A methionine sits on a helix of our target, with a valine and a phenylalanine from an antibody's light chain resting against it. The target is an HNH nuclease domain-containing protein from leotiomyceta, possibly just one domain of it, and the binder is an antibody Fv. All structures and outcomes here are computed predictions; nothing was measured.

Target sequence: MPDFWINNCAPMLGTQRLNFATFLARLASTRVSKDRICQIALVLFRSTFEDRRELRYSEEPDDEQKSRKIDHFDIAHLSPAAYAWFKEAGYNLIQLSDVCWNDCPSTIGQGGQWFIESELGKRSPTGFTPWRWMYWLKRLHGIRLEAKEINEKRLEQYATDATELMVMIATLEF

Starting binder: VH: DVQLQESGPSLVKPSQTLSLTCSVTGDSLAPYNWSWIRKFPGNRLEYMGYVHDDGGGGYNPSLKSRISITRDTSKNQYYLDLNSVTTEDTATYYCANLILEYWGQGTLVTVSA VL: DIVLTQSPATLSVTPGNSVSLSCRASQSVFHVVHWYQQKSHESPRLLIKFFLFGMSGIPSRFSGSGSGTDFTLSINSVETEDFGMYFCQQMKRPTWTFGGGTKLEIK

Predicted complex (target, then binder):
């Protein structure tokens, strides 16, 4: 359930959040396509790419904060988890996107405001879709350029690596 | 910015192995994935395959039985080996990064007796 | 394999006029199409990433559009530096393929 991610990811240390995302993505990768665990990725990607959000809200360490909510995050907080999902479950995610999988509640499948208002979002159903996958690639390109401009090398690296992973999925063999 | 330069023989005899080197200079080279592309006479482009930063790769199925793409990270070099060439392999060969943002200048390889 | 058919094969245009170059896929390609320019004696140059996103340093007169199987590269107010070959590319499994190209030449 996406609530499992939503309720637990924000209080964690940054390394714990990455490990948590990696675990969930690996668990999802062992299941048949359209698995409900992949809904966590959809919520994460909506939060990371599809709504107004600062690249880096603060220079402070990503320490544990018991009362922190996901709305408090910047893109730099979320990008390691997003990368982990592409790395560990990318094949499952693209399969769901290719078939326009949307067997989920509207609160999970609906797009974020920036996506809905975009040219790609206007064409897209809810859930996992090819247009939404393309929008995530668009956002990663923008994030890479912005991170480079402000000299955020770690974020630039995550955005570059995620883009290459998403493109490589198109050419992978079994 | 990244610069790529292809090198190798310009003439190869049929049945031999075509071997090319791509030398990469500039910043941020690892962990990039690197590709080989060729352009035939008549302007047809073909994606040949790539090598991953961990040593894995992917190949165009039409070439899979005779192609090898490898890397030497200590030299910032990437290699193409194409076995058992014929005159139909005559083309300009390019190296590039995975998503084809940066291209080498290209090297013409002619396969003839 | 997915076949990309580019049309027209050759397009003659007077500088200052606008043109559209067509790329049609034999099946739906996940809306992922790149556009490249290749001038004589040069390497291909990526113009439009993911059919929508002009690369840094590419003039704004270049734009991409499309969906499904039909994709278009538009050039508003063609300049003499724009002539050359234009290729589309799709990135859907199992392998990436290119179109046959459109030659843009000055009328």
């Amino acid at each position: 359930m996406p609530d499992f991610w939503i309720n637990n990811c924000a209080p964690m240390l940054g390394t714990q959040r990455l490990n948590f995302a990696t675990f969930l993505a690996r668990l999802a990768s062992t299941r048949v396509s359209k698995d409900r665990i992949c809904q966590i990725a959809l919520v994460l990607f909506r939060s990371t790419f599809e709504d107004r959000r600062e690249l880096r809200y603060s220079e402070e360490p990503d320490d544990e904060q018991k009362s922190r909510k996901i709305d408090h995050f910047d893109i730099a907080h979320l990008s390691p988890a997003a990368y982990a999902w592409f790395k560990e479950a990318g094949y499952n995610l693209i399969q769901l996107s290719d078939v326009c999988w949307n067997d989920c509640p509207s609160t999970i499948g609906q797009g974020g405001q920036w996506f809905i208002e975009s040219e790609l979002g206007k064409r897209s159903p809810t859930g996992f879709t090819p247009w939404r996958w393309m929008y995530w690639l668009k956002r990663l390109h923008g994030i890479r350029l912005e991170a480079k401009e402000i000299n955020e090398k770690r974020l630039e690296q995550y955005a570059t690596d995620a883009t290459e992973l998403m493109v490589m999925i198109a050419t992978l063999e079994f | 910015d990244v610069q790529l330069q292809e090198s190798g023989p310009s003439l190869v005899k049929p049945s031999q192995t075509l071997s090319l080197t791509c030398s990469v200079t500039g910043d941020s080279l690892a962990p990039y994935n690197w590709s080989w592309i060729r352009k035939f006479p008549g302007n047809r482009l073909e994606y040949m395959g790539y090598v991953h930063d961990d040593g894995g790769g992917g190949y165009n199925p039409s070439l899979k039985s005779r192609i090898s793409i490898t890397r030497d990270t200590s030299k910032n070099q990437y290699y193409l080996d194409l076995n058992s060439v014929t005159t139909e392999d005559t083309a300009t060969y390019y190296c590039a990064n995975l998503i084809l943002e940066y291209w080498g200048q290209g090297t013409l390889v002619t396969v003839s007796a | 394999d997915i076949v990309l058919t580019q049309s027209p094969a050759t397009l003659s245009v007077t500088p200052g006029n606008s043109v559209s170059l067509s790329c049609r896929a034999s099946q739906s390609v996940f809306h992922v199409v790149h556009w490249y320019q290749q001038k004589s004696h040069e390497s291909p140059r990526l113009l439009i990433k993911f059919f929508l996103f002009g690369m840094s340093g590419i003039p704004s007169r270049f734009s991409g559009s499309g969906s499904g199987t039909d994709f278009t590269l538009s050039i508003n107010s063609v300049e003499t530096e724009d002539f050359g070959m234009y290729f589309c590319q799709q990135m859907k499994r199992p392998t990436w393929t290119f179109g046959g190209g459109t030659k843009l030449e000055i009328k």

H: and L: mark the binder's heavy and light chains, each numbered sequentially, and target residues carry no prefix. Each step alters the best design so far, the incumbent, and is compared with it.

Q: Does arginine in place of H:Tyr32 compromise binding relative to the starting design?

A: No, it is a predicted improvement, and it is carried forward. In CDR-H1, the tyrosine only grazes Thr160 and Glu164. Arginine lies against Thr160 and forms salt bridges with Asp161 and Glu164, so a positive charge appears to suit this acidic stretch of helix.

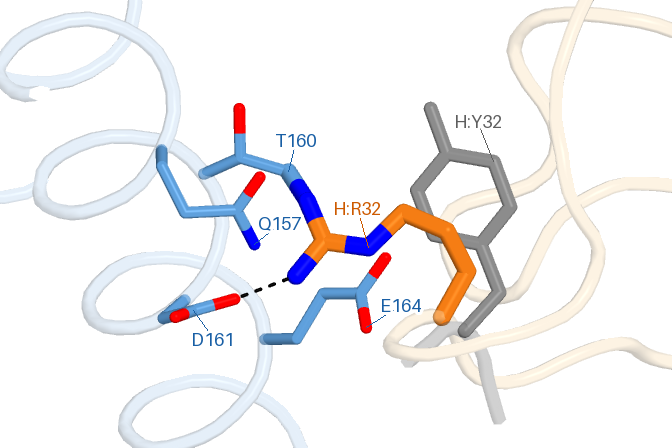
Arginine (orange, new) in place of H:Tyr32 (gray, old), with target Gln157, Thr160, Asp161 and Glu164 in blue. Throughout, dashed lines are the polar contacts of just the one model drawn; some don't hold up in repeat predictions, and the text doesn't count them.

Q: What happens to binding if we go with leucine in place of H:Tyr59 and threonine in place of L:Phe50?

A: Predicted binding gets weaker, so the incumbent stays. Either residue at H:59, in CDR-H2, only brushes Phe174. In CDR-L2, phenylalanine covers Met134 and Leu137, whereas threonine reaches only Met134, and L:Lys49 loses its hydrogen bond to His141. Reduced hydrophobic cover is a plausible cause, though this step cannot separate the substitutions.

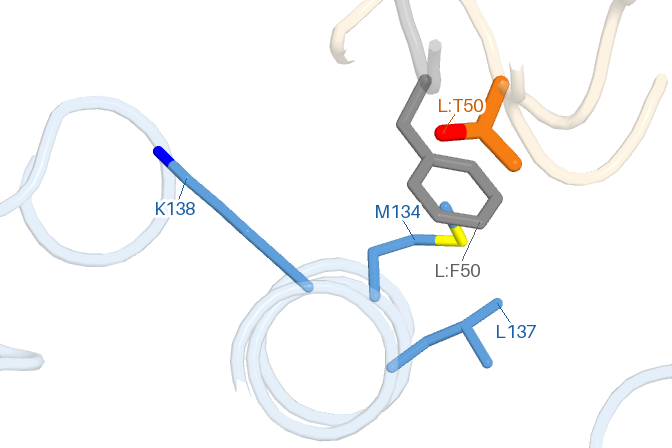
Threonine in place of L:Phe50, with target Met134, Leu137 and Lys138.

Q: Imagine the incumbent with only histidine in place of L:Met91. How would its affinity compare?

A: Predicted affinity is lower, and methionine stays. Both side chains sit in CDR-L3 at the fringe of Val167, Ala170 and Thr171, and L:Arg93 even gains a backbone hydrogen bond with Ala170. The contacts do not explain the loss.

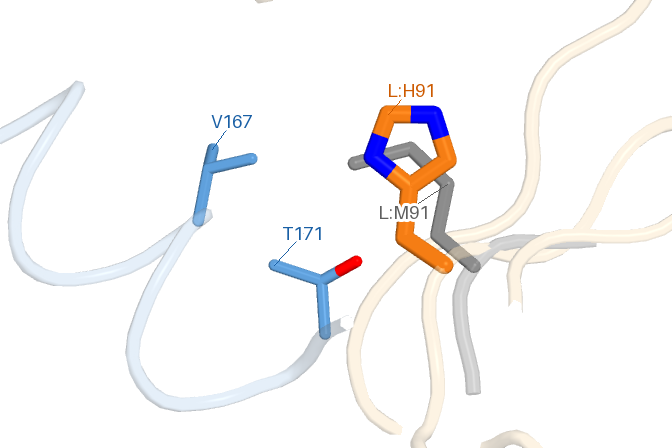
Histidine in place of L:Met91, with target Val167 and Thr171.

Q: Do arginine in place of H:Pro31, arginine in place of H:Tyr59 and serine in place of L:Phe51 compromise binding?

A: No, predicted binding roughly matches the incumbent's, and we keep the incumbent. H:31 loses its faint contact with Gln157, Asp161 and Glu164, H:59 remains marginal, and serine gives up the phenylalanine's contact with Leu120. L:Phe50 and L:Phe53 gain packing against His141, while L:Lys49 loses its hydrogen bond there and H:Ile99 leaves Val167. Gains and losses may cancel.

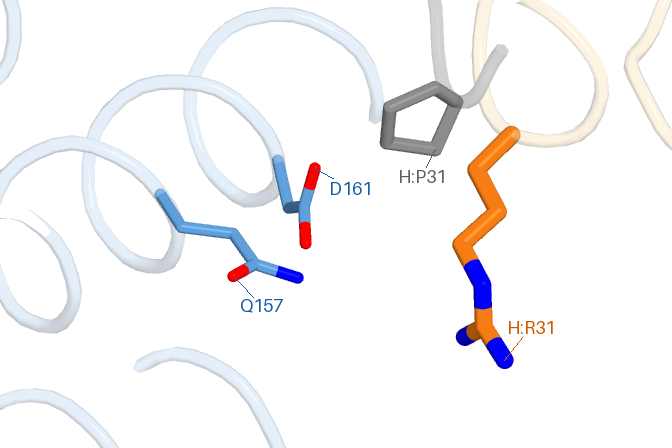
Arginine in place of H:Pro31, with target Gln157 and Asp161.

Q: What happens with lysine in place of H:Arg32, valine in place of L:Phe30 and histidine in place of L:Trp96?

A: Modelled binding gets far weaker, and none is kept. The binder shifts, lysine fails to hold arginine's salt bridges, and H:Asn33 and H:Leu98 let go of Glu164. In CDR-L1, valine keeps Pro130 but trades Asp98 for Trp131. In CDR-L3, histidine keeps Thr171 but misses Val167, which the larger tryptophan covers. No single substitution can be blamed.

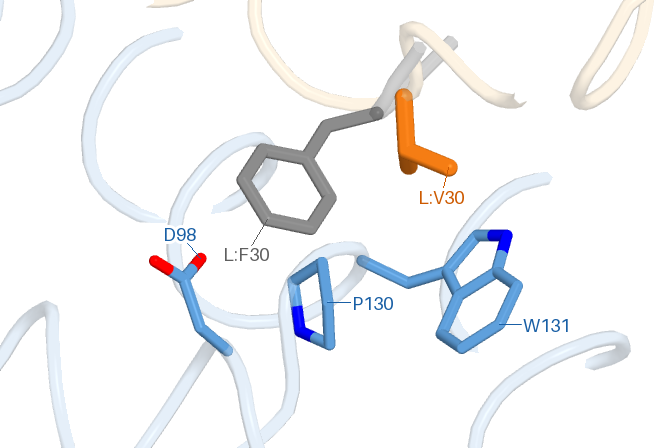
Valine in place of L:Phe30, with target Asp98, Pro130 and Trp131.

Q: Imagine a version differing only by tyrosine in place of H:Arg32 and tyrosine in place of H:Glu101. How would its affinity compare?

A: Predicted affinity is far lower, so the incumbent stands. The variant cannot be placed reliably on the target, leaving its contacts unknown. Neutral tyrosines cannot replace the salt bridges from H:Arg32 to Asp161 and Glu164, or from H:Glu101, in CDR-H3, to Arg144, which may account for the drop.

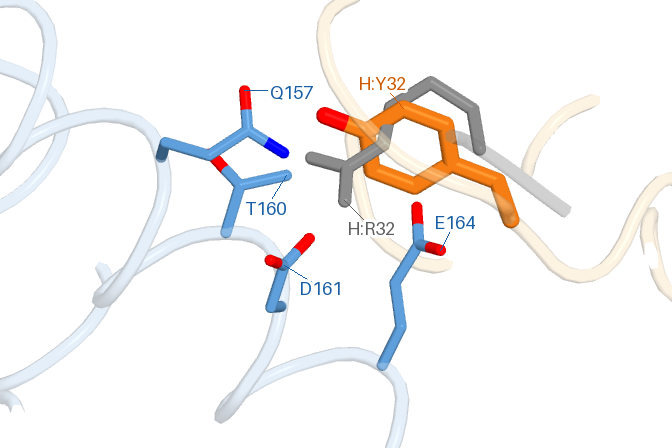
Tyrosine in place of H:Arg32, overlaid on the incumbent's pose, with target Gln157, Thr160, Asp161 and Glu164.

Q: Do asparagine in place of H:Arg32 and tryptophan in place of H:Glu101 compromise binding?

A: Yes, the predicted loss is large, and both are dropped. Again no trustworthy arrangement emerges. The same charges are removed with different replacements, which suggests that at least one charge matters, although a bulky ring at H:101 could also be at fault.

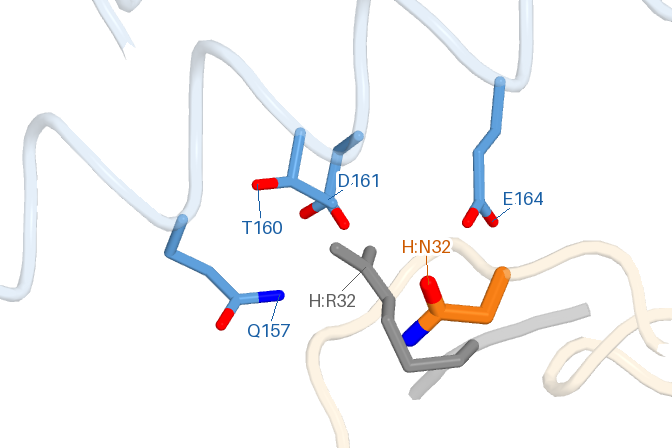
Asparagine in place of H:Arg32, overlaid on the incumbent's pose, with target Gln157, Thr160, Asp161 and Glu164.

Q: What happens if we go with valine in place of L:Phe50?

A: Computed binding gets weaker, and phenylalanine stays. Like threonine, valine touches Met134 but loses Leu137. Since valine is nonpolar, hydrophobicity alone seems insufficient: the position probably needs the ring's reach.

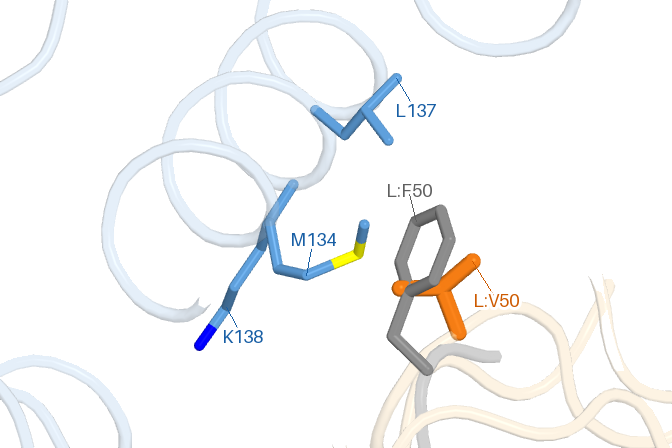
Valine in place of L:Phe50, with target Met134, Leu137 and Lys138.

Q: Imagine lysine in place of H:Arg32 as the only difference. How would affinity compare?

A: Predicted affinity is comparable, and arginine is retained. The binder shifts, lysine finds no lasting partner, and H:Asn33 loses its hydrogen bonds to Glu164. New packing, of H:Leu98 against Leu172 and L:Phe30 against Ile94 and Ser97, may compensate. Arginine's particular salt bridges thus look dispensable, and lysine alone does not explain the large loss in its earlier combination.

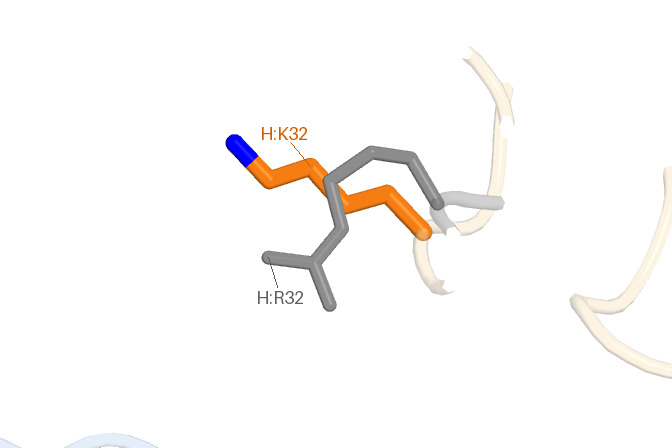
Lysine in place of H:Arg32, with the old binder overlaid on the new pose.

Q: Do glutamate in place of H:Ile99 and tyrosine in place of L:Val32 compromise binding?

A: No, they bring a large predicted improvement, and both enter the incumbent. In CDR-H3, glutamate preserves isoleucine's contact with Val167. In CDR-L1, tyrosine keeps Met134 and extends to Thr171. H:Arg32 gains a hydrogen bond to Gln157 and L:Phe53 reaches Leu137, although L:Lys49 loses its bond to His141. A ring spanning more of the helical surface may help, but the credit belongs to the pair.

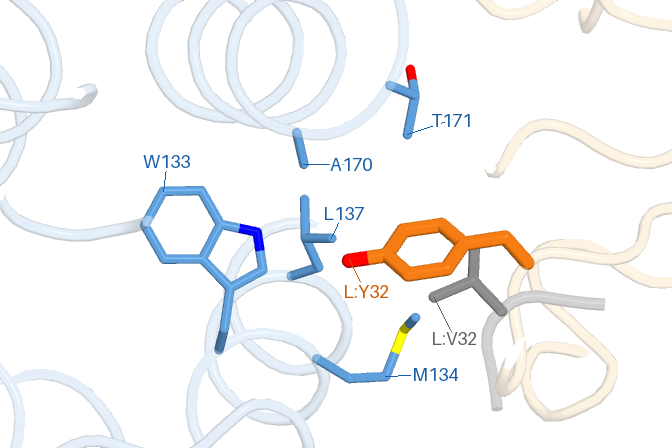
Tyrosine in place of L:Val32, with target Trp133, Met134, Leu137, Ala170 and Thr171.

Q: What happens with glutamate in place of L:His31 and leucine in place of L:Met91?

A: Predicted binding gets weaker, so neither is adopted. In CDR-L1, glutamate keeps Met134 and exchanges histidine's contact with Leu120 for a salt bridge to Arg123. Leucine, like methionine, hardly meets the target. H:Tyr102 loses a hydrogen bond to Arg144 and L:Phe50 loses Val167, which may outweigh the new bridge.

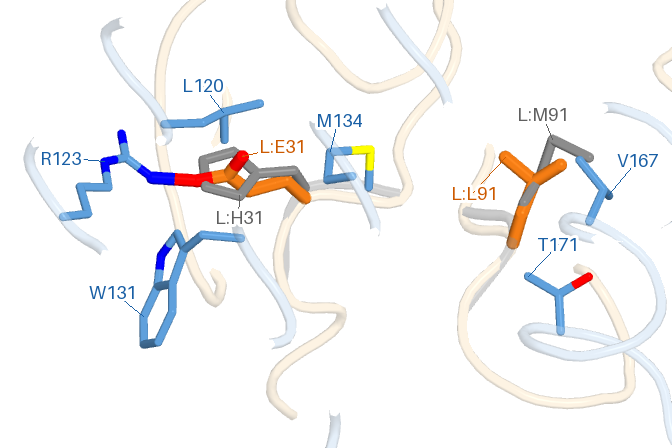
Glutamate in place of L:His31 and leucine in place of L:Met91, with target Leu120, Arg123, Met134, Val167 and Thr171.

Q: Imagine proline in place of H:Leu98 and tyrosine in place of L:Lys92. How would affinity compare?

A: Expected affinity is far lower, and the incumbent remains. L:92 only skims Ala170 and Thr171 either way. Proline keeps leucine's contact with Glu164 but loses Met168, and CDR-H1 loses contacts with Gln157, Thr160 and Glu164. A new salt bridge from H:Glu99 to Arg144 does not rescue it. Proline's short, rigid ring may distort CDR-H3, though its effect is not isolated.

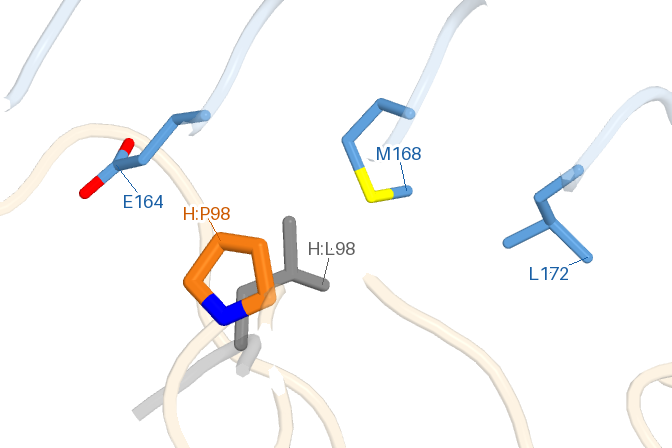
Proline in place of H:Leu98, with target Glu164, Met168 and Leu172.

Q: Does glutamate in place of L:His31, by itself, compromise binding?

A: Yes, predicted binding falls sharply, and the step is discarded. The Arg123 salt bridge again replaces the Leu120 contact. The losses at H:Tyr102 and L:Phe50 recur, and L:Phe53 also leaves Leu137. In this setting, gaining the bridge seems to cost too much elsewhere.

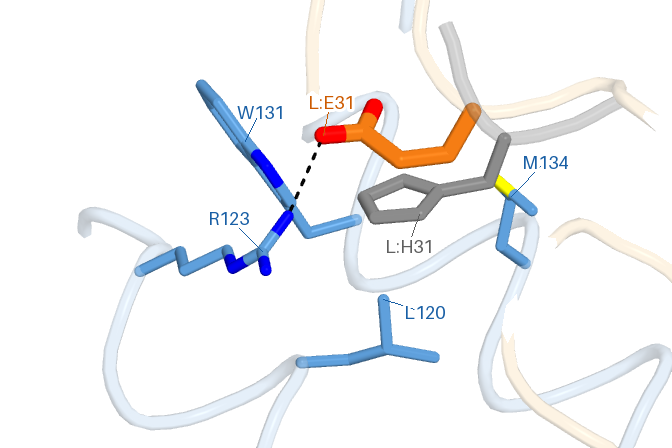
Glutamate in place of L:His31, with target Leu120, Arg123, Trp131 and Met134.

Q: What happens with phenylalanine in place of H:Asn33, glutamate in place of L:His31 and glutamate in place of L:Met55?

A: Predicted binding improves, and all three are kept. Phenylalanine gives up asparagine's side-chain hydrogen bond to Glu164, retains the backbone one, and settles against Glu164, Leu165 and Met168. Nearby, H:Ala30 gains contacts with Gln157 and Thr160. L:Glu31 again pairs with Arg123, while L:Glu55, in CDR-L2, touches His141 less than methionine does. Since L:Glu31 alone is harmful, one or both companions apparently offset or alter its effect. The new hydrophobic packing is a plausible contributor, but is untested alone.

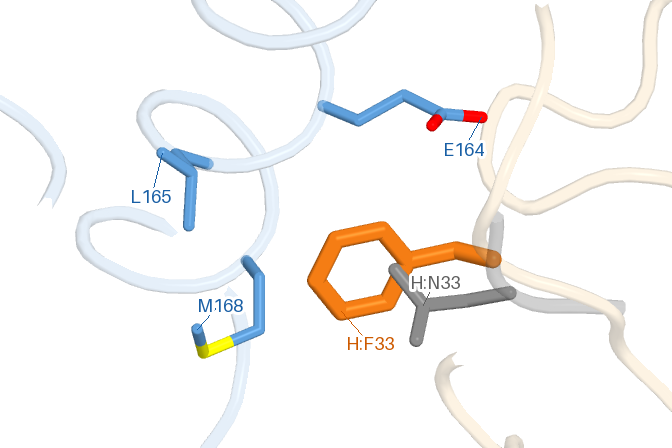
Phenylalanine in place of H:Asn33, with target Glu164, Leu165 and Met168.

This design is the best overall, with a confidently modelled interface and far better predicted binding than the start. It carries H:Arg32, H:Phe33, H:Glu99, L:Glu31, L:Tyr32 and L:Glu55.

Final binder: VH: DVQLQESGPSLVKPSQTLSLTCSVTGDSLAPRFWSWIRKFPGNRLEYMGYVHDDGGGGYNPSLKSRISITRDTSKNQYYLDLNSVTTEDTATYYCANLELEYWGQGTLVTVSA VL: DIVLTQSPATLSVTPGNSVSLSCRASQSVFEYVHWYQQKSHESPRLLIKFFLFGESGIPSRFSGSGSGTDFTLSINSVETEDFGMYFCQQMKRPTWTFGGGTKLEIK

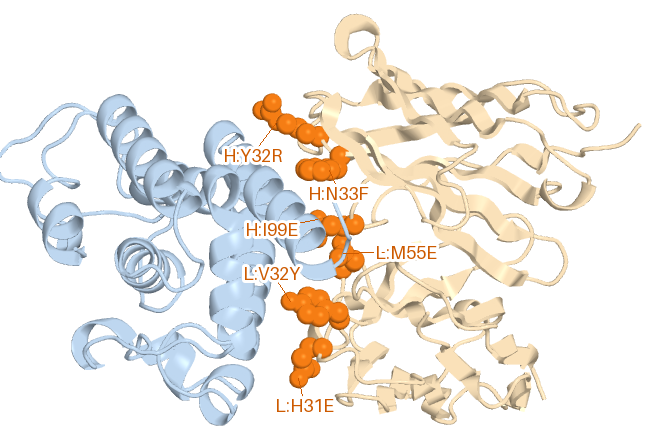
The final complex, with the target pale blue, the binder pale orange and side chains that differ from the start as orange spheres.

What, then, does this target want? The predictions favor complementary charges around a hydrophobic center: a positive side chain at H:32 near Asp161 and Glu164, and glutamates at H:99 and H:101 facing Arg144. In the center they favor large side chains, with L:Phe50 across Met134 and Leu137, L:Tyr32 between Met134 and Thr171, L:Trp96 over Val167 and Thr171, and H:Phe33 and H:Leu98 against Met168. Of these positions, only H:32 and L:50 are tested singly.

The predictions disfavor small side chains at L:50, histidine at L:91, and removing the charges at H:32 and H:101 together. They also cast suspicion on proline at H:98, and they favor glutamate at L:31 only alongside H:Phe33 and L:Glu55, so a new salt bridge should be weighed against the packing it displaces.